Scientist: The target is a DUF5615 domain-containing protein, with this sequence: MRIKVDEDLPLVVARLLRDAGYDAETVREEGLGGYKDPDLWEVVQAEERFLVTADKGFGDIRAFPPGTHAGVLLLRPDEDGIQPLIELMKQVMASYDLALLAGLLVVATPRGVRIRGRRRE

The binder starts as: SLEELRKALRKLEEAMASMGDEAAKEAAKVVDDPDADDLPLNFNKPPTPEQLFKMIKLLQRVIEERAAQAQ

Here is the predicted structure of the unmutated complex.
């Protein structure tokens, strides 16, 4: 499974994913630092990679409907800092094969994950 | 990719089949649009038949939409 790790996450997150057998890469490791959010999304879409991010802007189901992307995992820890993000990523990986989340919008907190559904009209 | 999505769908369908026909029939009784509501999953617990059915339906919809974009 091909994954893009957003630059707002610690580099160790990409390492954890690679150690688990995912084809993970980050903007920092590509030497393309300075991407803005719109530019990042274009790259993620063109490469058809699953995005792992902590940017709350990716949690909007209306902006990122299932089926329009290769999948998004939004990490929402209870505390700021590097360690809460790492621990949350480990919890998700221990519980789920990320390949099963492909194409979906998923929000993870320390209490569990939520697969975002489509809104009713 | 579509191949990865289809492989994921087959894994979910195999998991549902391993729960037996009664579990699959119970999950198929979901009345509302199964992909309309958020689907909560817990850490350290396997998905229920209802949760698996909802995941299968979501992934089928995703595959259909990705296939349409690839054309």
């Amino acid at each position: 499974m091909r994954i893009k790790v957003d630059e707002d996450l610690p580099l160790v997150v990409a390492r954890l994913l690679r150690d688990a057998g995912y084809d993970a890469e980050t903007v920092r490791e590509e030497g393309l630092g300075g991407y803005k959010d719109p530019d990042l999304w274009e790259v993620v879409q063109a490469e058809e990679r699953f995005l792992v991010t902590a940017d709350k802007g990716f949690g909007d189901i209306r902006a990122f409907p299932p089926g329009t992307h290769a999948g998004v995992l939004l990490l929402r820890p209870d505390e700021d800092g590097i360690q809460p993000l790492i621990e949350l990523m480990k919890q998700v990986m221990a519980s789920y094969d990320l390949a099963l989340l492909a194409g979906l919008l998923v929000v993870a907190t320390p209490r569990g994950v939520r697969i975002r559904g489509r809104r009713r009209e | 990719s579509l191949e990865e999505l289809r492989k994921a769908l087959r894994k979910l369908e195999e998991a549902m089949a391993s729960m037996g026909d009664e579990a699959a029939k119970e999950a198929a009784k979901v009345v509302d649009d199964p992909d309309a509501d958020d689907l909560p999953l817990n850490f350290n617990k396997p998905p229920t038949p209802e949760q698996l059915f909802k995941m299968i339906k979501l992934l089928q919809r995703v595959i259909e939409e990705r296939a349409a974009q690839a054309q």

Colleague: All the structures and binding outcomes here are computed predictions, not assay results.

Scientist: Is binding diminished in the variant with aspartate 38 to tyrosine and valine 62 to histidine?

Colleague: Yes, predicted binding is diminished. Position 38 lies on the binder's strand and 62 on its third helix. Neither design can be placed reliably on the target, so contacts offer no explanation. The starting design remains the parent sequence.

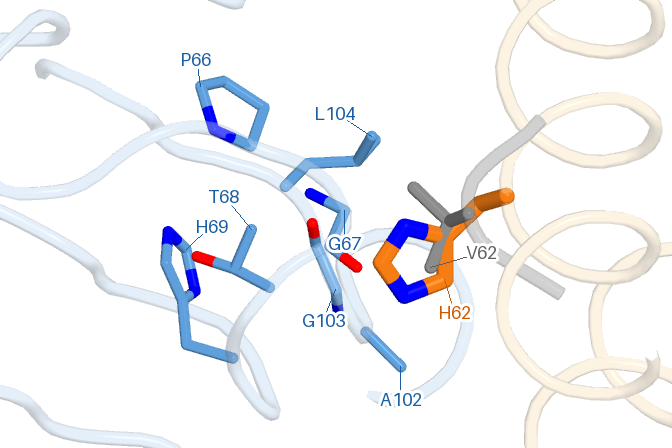
Valine 62 to histidine, with the old side chain gray, the new one orange, and target residues, including Pro66, Gly67 and Leu104, blue. Dashes in these pictures mark polar contacts in a single prediction; the text goes by what most predictions agree on, which may be fewer bonds.

Scientist: Would leucine 39 to valine with arginine 61 to glycine be a step backward?

Colleague: No, a predicted step forward, and this becomes the parent sequence. The binder now has a defined position. Its Val39 forms a backbone hydrogen bond with target Ile115, strand to strand, while Gly61, in its third helix, grazes target Arg118. Removing a positive charge near that arginine may help, but neither substitution is tested alone.

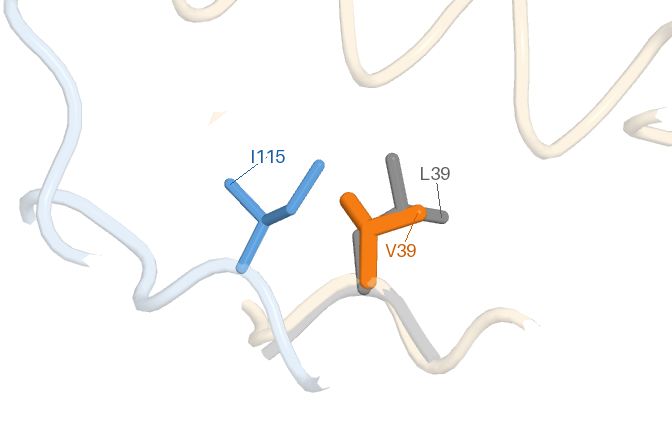
Leucine 39 to valine, with target Ile115.

Scientist: What's the verdict on phenylalanine 43 to histidine with glutamine 69 to glutamate?

Colleague: Unfavourable, with weaker predicted binding and no dependable placement. The binder's Phe43 reaches from a loop into a patch including target Leu88, Val92, Tyr96, Pro110 and Val113. Histidine is smaller and more polar, so it probably suits that greasy surface less well. Binder Gln69, in the third helix, only brushes the target.

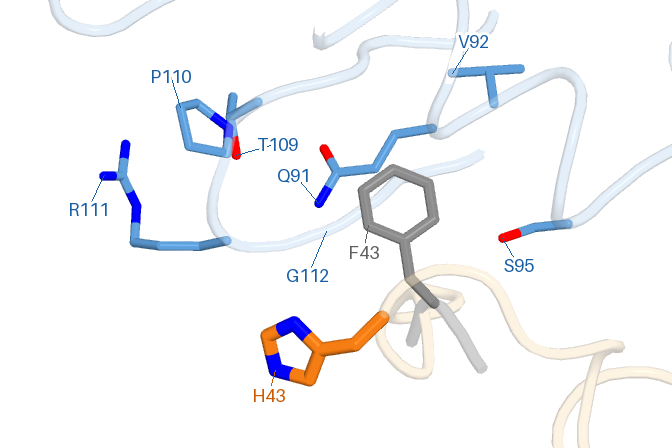
Phenylalanine 43 to histidine, with target Gln91, Val92 and Pro110.

Scientist: Is the variant with alanine 8 to valine and methionine 55 to glutamate worse than the parent sequence?

Colleague: Yes, it is predicted to be far worse, and its position becomes uncertain. In the parent sequence, first-helix Ala8 rests on target Leu100 and third-helix Met55 on target Ile115. Putting a charge against isoleucine is a plausible cost, though the valine may contribute.

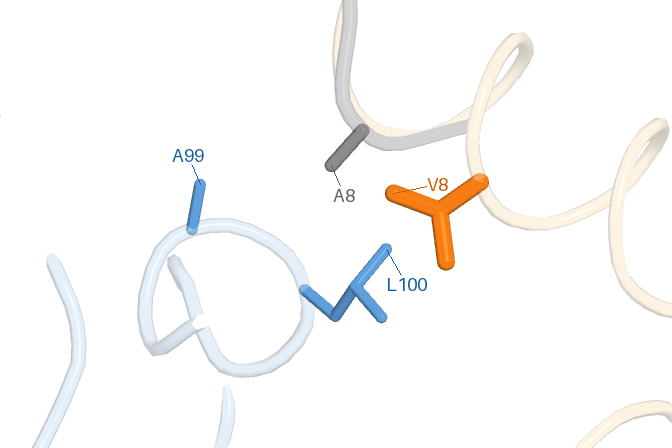
Alanine 8 to valine, with target Ala99 and Leu100.

Scientist: Compared with the parent sequence, does lysine 11 to leucine with aspartate 38 to tyrosine improve binding?

Colleague: No, computed binding declines sharply, leaving no convincing complex. The binder's first-helix Lys11 forms a salt bridge with target Asp97, and its Asp38 forms one with target Arg116. Neutral replacements cannot keep those charge pairs, which may explain the drop.

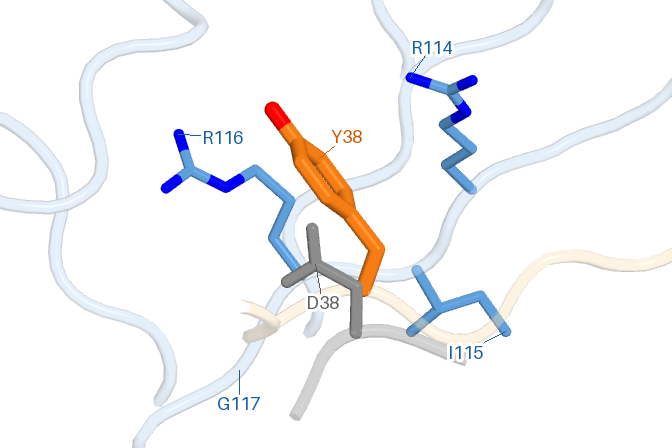
Aspartate 38 to tyrosine, with target Arg114 through Gly117.

Scientist: Is binding diminished with alanine 36 to glutamine and arginine 66 to methionine?

Colleague: No, predicted binding is about the same, and the parent sequence stays. Binder loop position 36 only skims the target around Arg118 and Arg119 with either residue. In the third helix, Met66 keeps the arginine's contact with target Gly67 but loses its hydrogen bond to the backbone of target His69, apparently at little net cost.

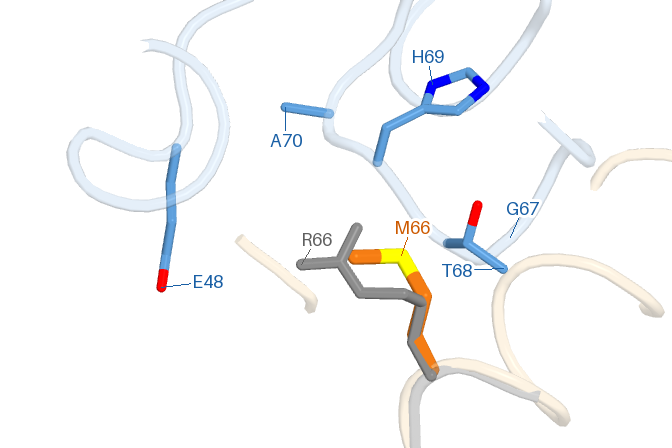
Arginine 66 to methionine, with target Gly67, Thr68 and His69.

Scientist: Would lysine 11 to methionine with valine 62 to arginine be a step backward?

Colleague: Yes, modelled binding worsens, and the binder has no settled position. Methionine cannot keep the salt bridge to target Asp97. Binder Val62 nestles against target Pro66, Gly67 and Gly103, where a long, charged arginine may fit poorly. Either substitution could be responsible.

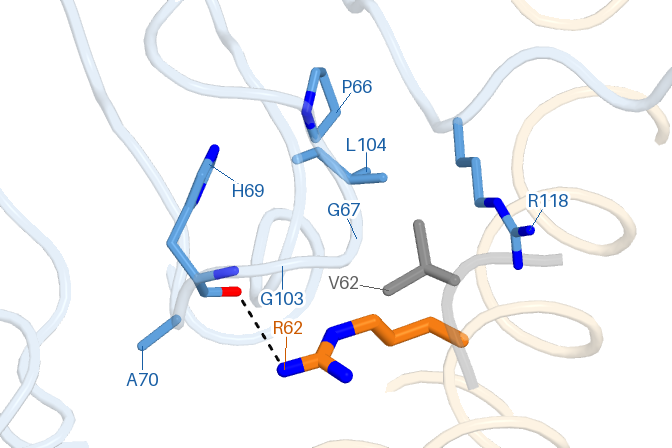
Valine 62 to arginine, with target Pro66, Gly67, Gly103 and Arg118.

Scientist: What's the verdict on leucine 41 to phenylalanine with leucine 58 to methionine?

Colleague: Unfavourable, with weaker expected binding and an unresolved placement. On the binder's strand, Leu41 pairs its backbone with target Val113 and fits its side chain against that residue and Tyr96. A rigid ring might crowd this spot. However, third-helix Leu58, which touches target Leu104, Gly117 and Arg118, changes too.

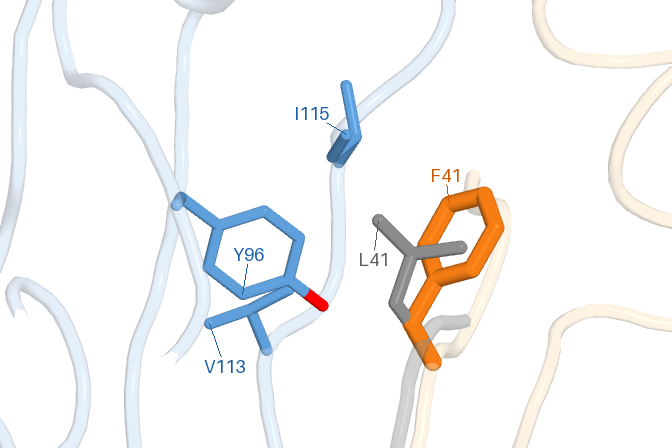
Leucine 41 to phenylalanine, with target Tyr96, Val113 and Ile115.

Scientist: Is the variant with alanine 8 to tyrosine and leucine 12 to methionine worse than the parent sequence?

Colleague: Yes, it is predicted to be worse. Both original residues lie in the binder's first helix against target Leu100. The replacements may disturb that hydrophobic fit, but there is no trustworthy arrangement to confirm it.

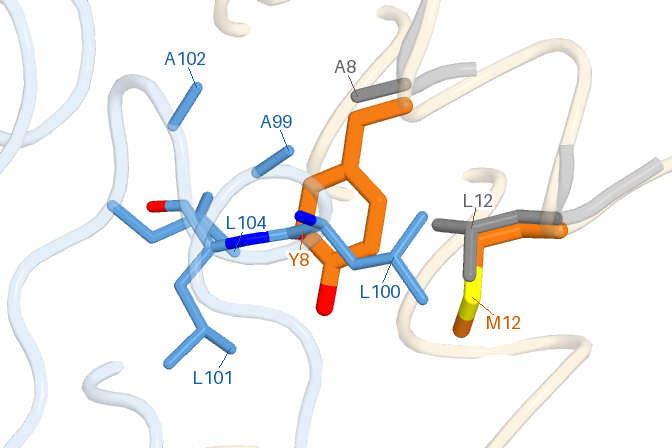
Alanine 8 to tyrosine and leucine 12 to methionine, overlaid on the parent sequence's pose, with target Ala99, Leu100 and Leu104.

Scientist: Does valine 39 to leucine with phenylalanine 43 to isoleucine improve on the parent sequence?

Colleague: No, predicted binding declines, and the placement is again unreliable. This restores the starting residue opposite target Ile115 and removes the ring from the patch around target Val92. Valine favours strands more than leucine does, and isoleucine covers less surface than phenylalanine, so both could matter.

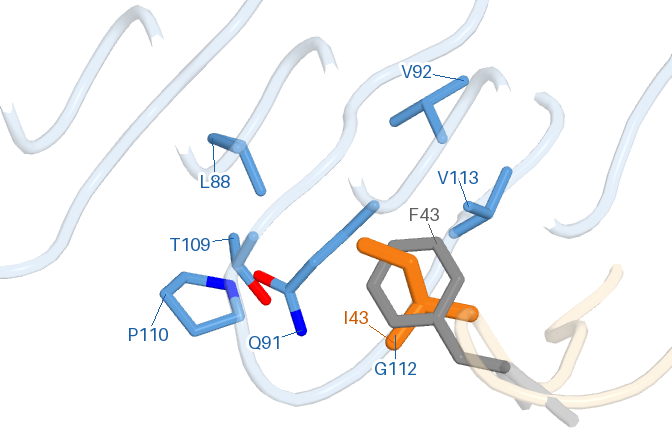
Phenylalanine 43 to isoleucine, with target Leu88, Val92, Pro110 and Val113.

Scientist: Is binding diminished with aspartate 38 to methionine and phenylalanine 43 to leucine?

Colleague: Yes, it is diminished in the prediction. Binder Leu43 still touches target Val92, Pro110 and Val113, but no longer reaches Leu88, Ser95, Tyr96 or Arg111. Binder Met38 lies against target Arg114 and Arg116 without a salt bridge, although binder Asp37 picks one up with Arg116. That partial compensation hints that losing the ring matters, without isolating it.

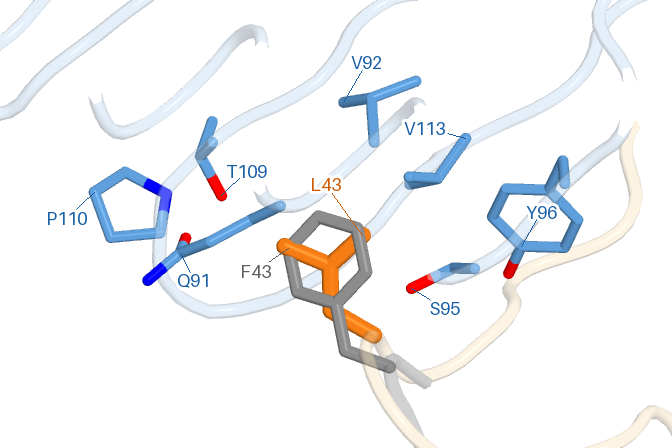
Phenylalanine 43 to leucine, with target Val92, Ser95, Tyr96 and Pro110.

Scientist: Would alanine 8 to leucine with leucine 9 to glutamine be a step backward?

Colleague: Yes, computed binding worsens, with no clear bound arrangement. In the parent sequence, Ala8 touches target Leu100, while neighbouring Leu9 has no consistent target contact. A polar glutamine might unsettle the binder's own fold, but the contacts cannot tell us.

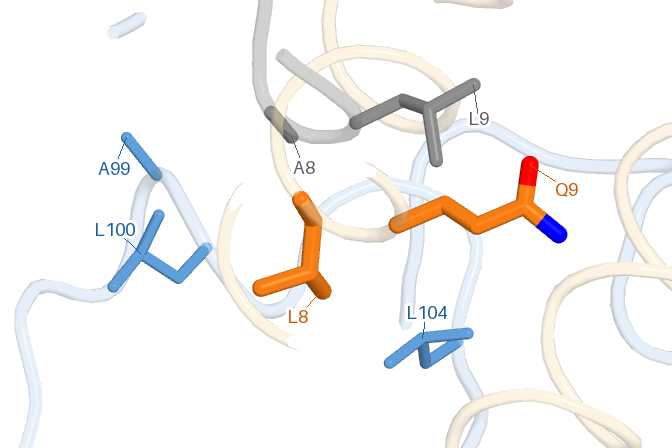
Alanine 8 to leucine and leucine 9 to glutamine, with target Ala99, Leu100 and Leu104.

Scientist: What's the verdict on proline 40 to threonine with glutamate 65 to aspartate?

Colleague: Favourable: predicted binding improves, and both enter the parent sequence. In the binder's third helix, Glu65 pairs with target Arg118, whereas Asp65 pairs with both Arg118 and Arg120. Binder position 40 hardly meets the target either way, though threonine generally suits a strand better than proline. Nearby backbone hydrogen bonds also shift: binder Pro34 and Asp37 gain them with target Arg119 and Gly117, while binder Asp35 loses its bond to Arg118.

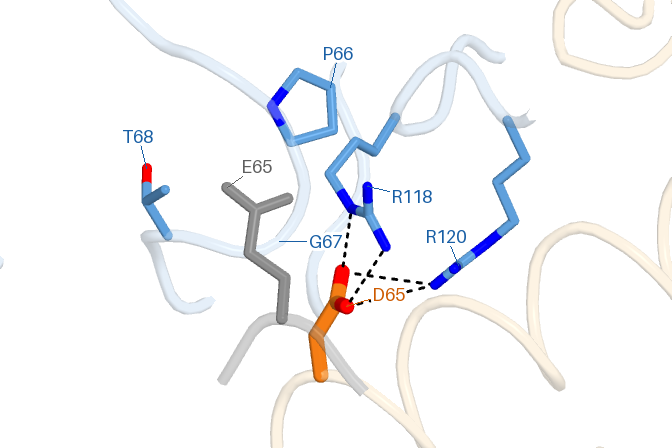
Glutamate 65 to aspartate, with target Gly67, Arg118 and Arg120.

Scientist: Is the variant with glutamate 4 to tryptophan and valine 39 to threonine worse than this new parent sequence?

Colleague: Yes, it is modelled as worse. Trp4, in the binder's first helix, only grazes the target. Binder Thr39 keeps the backbone bond to target Ile115 and now presses against it, while binder Pro34 loses its bond to target Arg119. A hydroxyl beside isoleucine may be unfavourable, but the contacts give no clear cause.

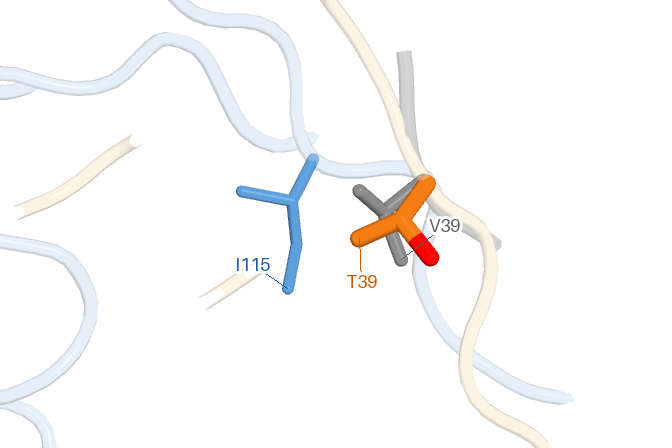
Valine 39 to threonine, with target Ile115.

Scientist: Compared with the parent sequence, does alanine 8 to phenylalanine with methionine 55 to leucine improve binding?

Colleague: No, predicted binding falls steeply. Binder Phe8 still meets target Leu100, and binder Leu55 still meets target Ile115. The binder's Leu12 loses contact with Leu100, and its Val39 gains packing against Ile115. These modest changes don't explain so large a loss.

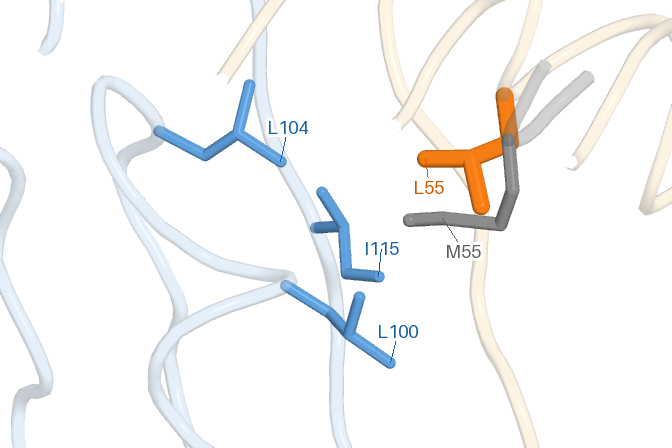
Methionine 55 to leucine, with target Leu100, Leu104 and Ile115.

Scientist: Is binding diminished with alanine 8 to leucine and aspartate 37 to tyrosine?

Colleague: No, predicted binding is enhanced, and both are carried forward. In the binder's loop, Tyr37 gives up a salt bridge with target Arg119 but keeps the backbone bond to Gly117 and lies along Arg118, Arg119 and Arg120. Aromatic rings often pack well against arginine. Binder Leu8 touches target Ala99 instead of Leu100, which binder Met55 now reaches. The same leucine fares worse alongside glutamine 9, so its partner substitution seems to matter.

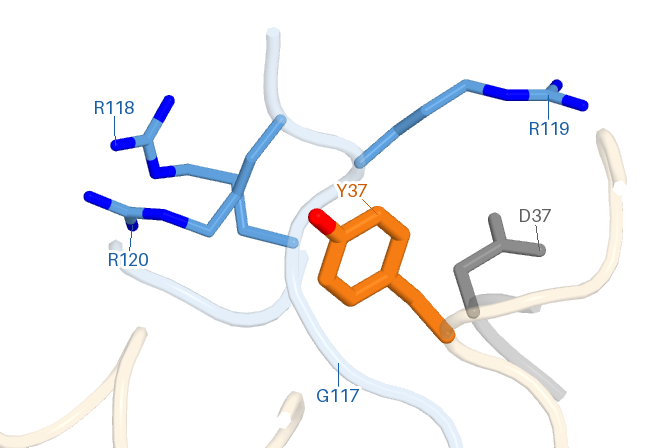
Aspartate 37 to tyrosine, with target Gly117 through Arg120.

Scientist: Would lysine 57 to leucine with leucine 58 to methionine be a step backward?

Colleague: No, a computed step forward, giving a new parent sequence. In the third helix, Met58 keeps the contacts with target Leu104 and Ile115 and adds Arg116 and Gly117, perhaps because its flexible chain can follow the strand. Binder Leu8 also gains target Asp97 and Leu100. Position 57 makes no lasting target contact, so any effect is probably indirect. Met58 also appears in the weaker variant with phenylalanine 41, suggesting that the ring or the older background is the difficulty there.

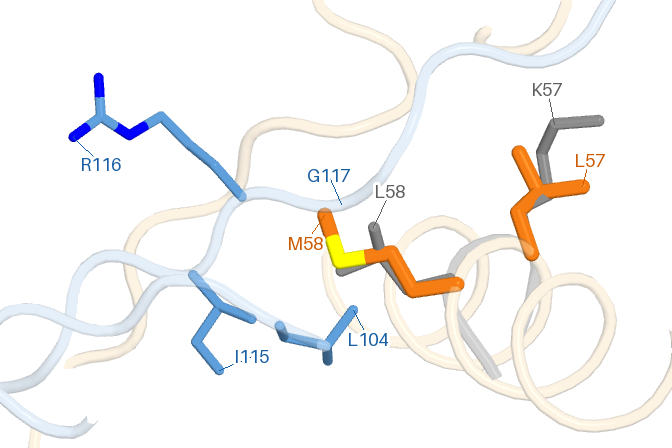
Leucine 58 to methionine and lysine 57 to leucine, with target Leu104 and Ile115 through Gly117.

Scientist: What's the verdict on leucine 8 to glycine with leucine 59 to glutamate?

Colleague: Unfavourable, with far weaker predicted binding, so neither is kept. Binder Leu8 sits against target Asp97, Ala99 and Leu100, whereas glycine scarcely reaches that surface and tends to destabilise helices. Third-helix Glu59 brings a charge against hydrophobic target Leu104. Both could hurt, and a regained salt bridge between binder Lys11 and target Asp97 evidently doesn't compensate.

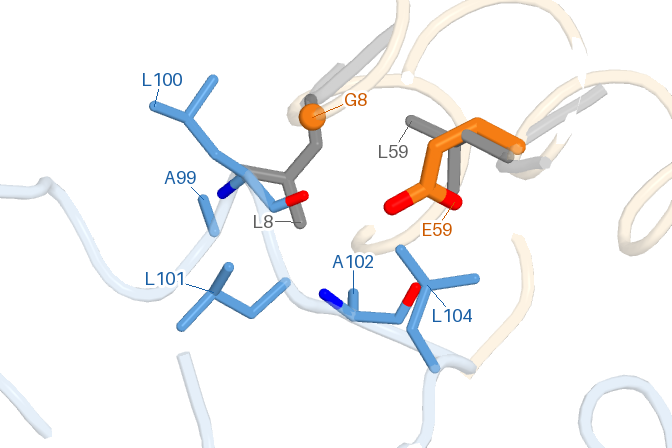
Leucine 8 to glycine and leucine 59 to glutamate, with the old binder overlaid on the new pose, beside target Ala99, Leu100 and Leu104.

Scientist: Which design is best overall?

Colleague: The one that adds Leu57 and Met58 to the retained Val39, Gly61, Thr40, Asp65, Leu8 and Tyr37. It is predicted to bind far better than the start, with a confidently modelled interface.

Its sequence is: SLEELRKLLRKLEEAMASMGDEAAKEAAKVVDDPDAYDVTLNFNKPPTPEQLFKMILMLQGVIEDRAAQAQ

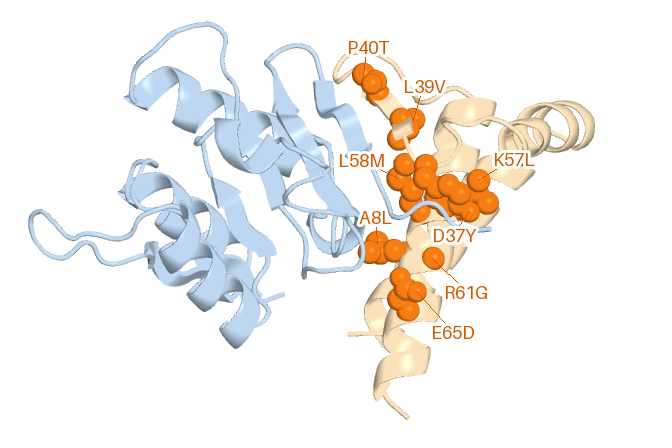
The final complex, with the target pale blue, the binder pale orange, and side chains that differ from the start as orange spheres.

Scientist: What does this target want from a binder?

Colleague: The predictions favour a binder strand that pairs with the target's, Val39 with target Ile115 and Leu41 with target Val113. Just beyond it, they favour Phe43 covering the patch around target Val92, Tyr96 and Pro110. Variants with histidine, isoleucine or leucine there all fare worse.

They also favour nonpolar support from the binder's helices: Leu8 against target Ala99 and Leu100, Met55 and Met58 against target Ile115, and Met58 and Val62 against target Leu104. The target's arginines suit a mix of acids and an aromatic ring, with binder Asp38 pairing with Arg114, Glu64 with Arg120, and Asp65 with Arg118 and Arg120, while binder Tyr37 lies along the arginine-rich tail.

They argue against charges at binder positions 55, 59 and 62, glycine or aromatic rings at 8, phenylalanine at 41, and losing the acid at 38. Even leucine at 55 deserves caution. Because the substitutions come in pairs, each single-position preference remains an inference.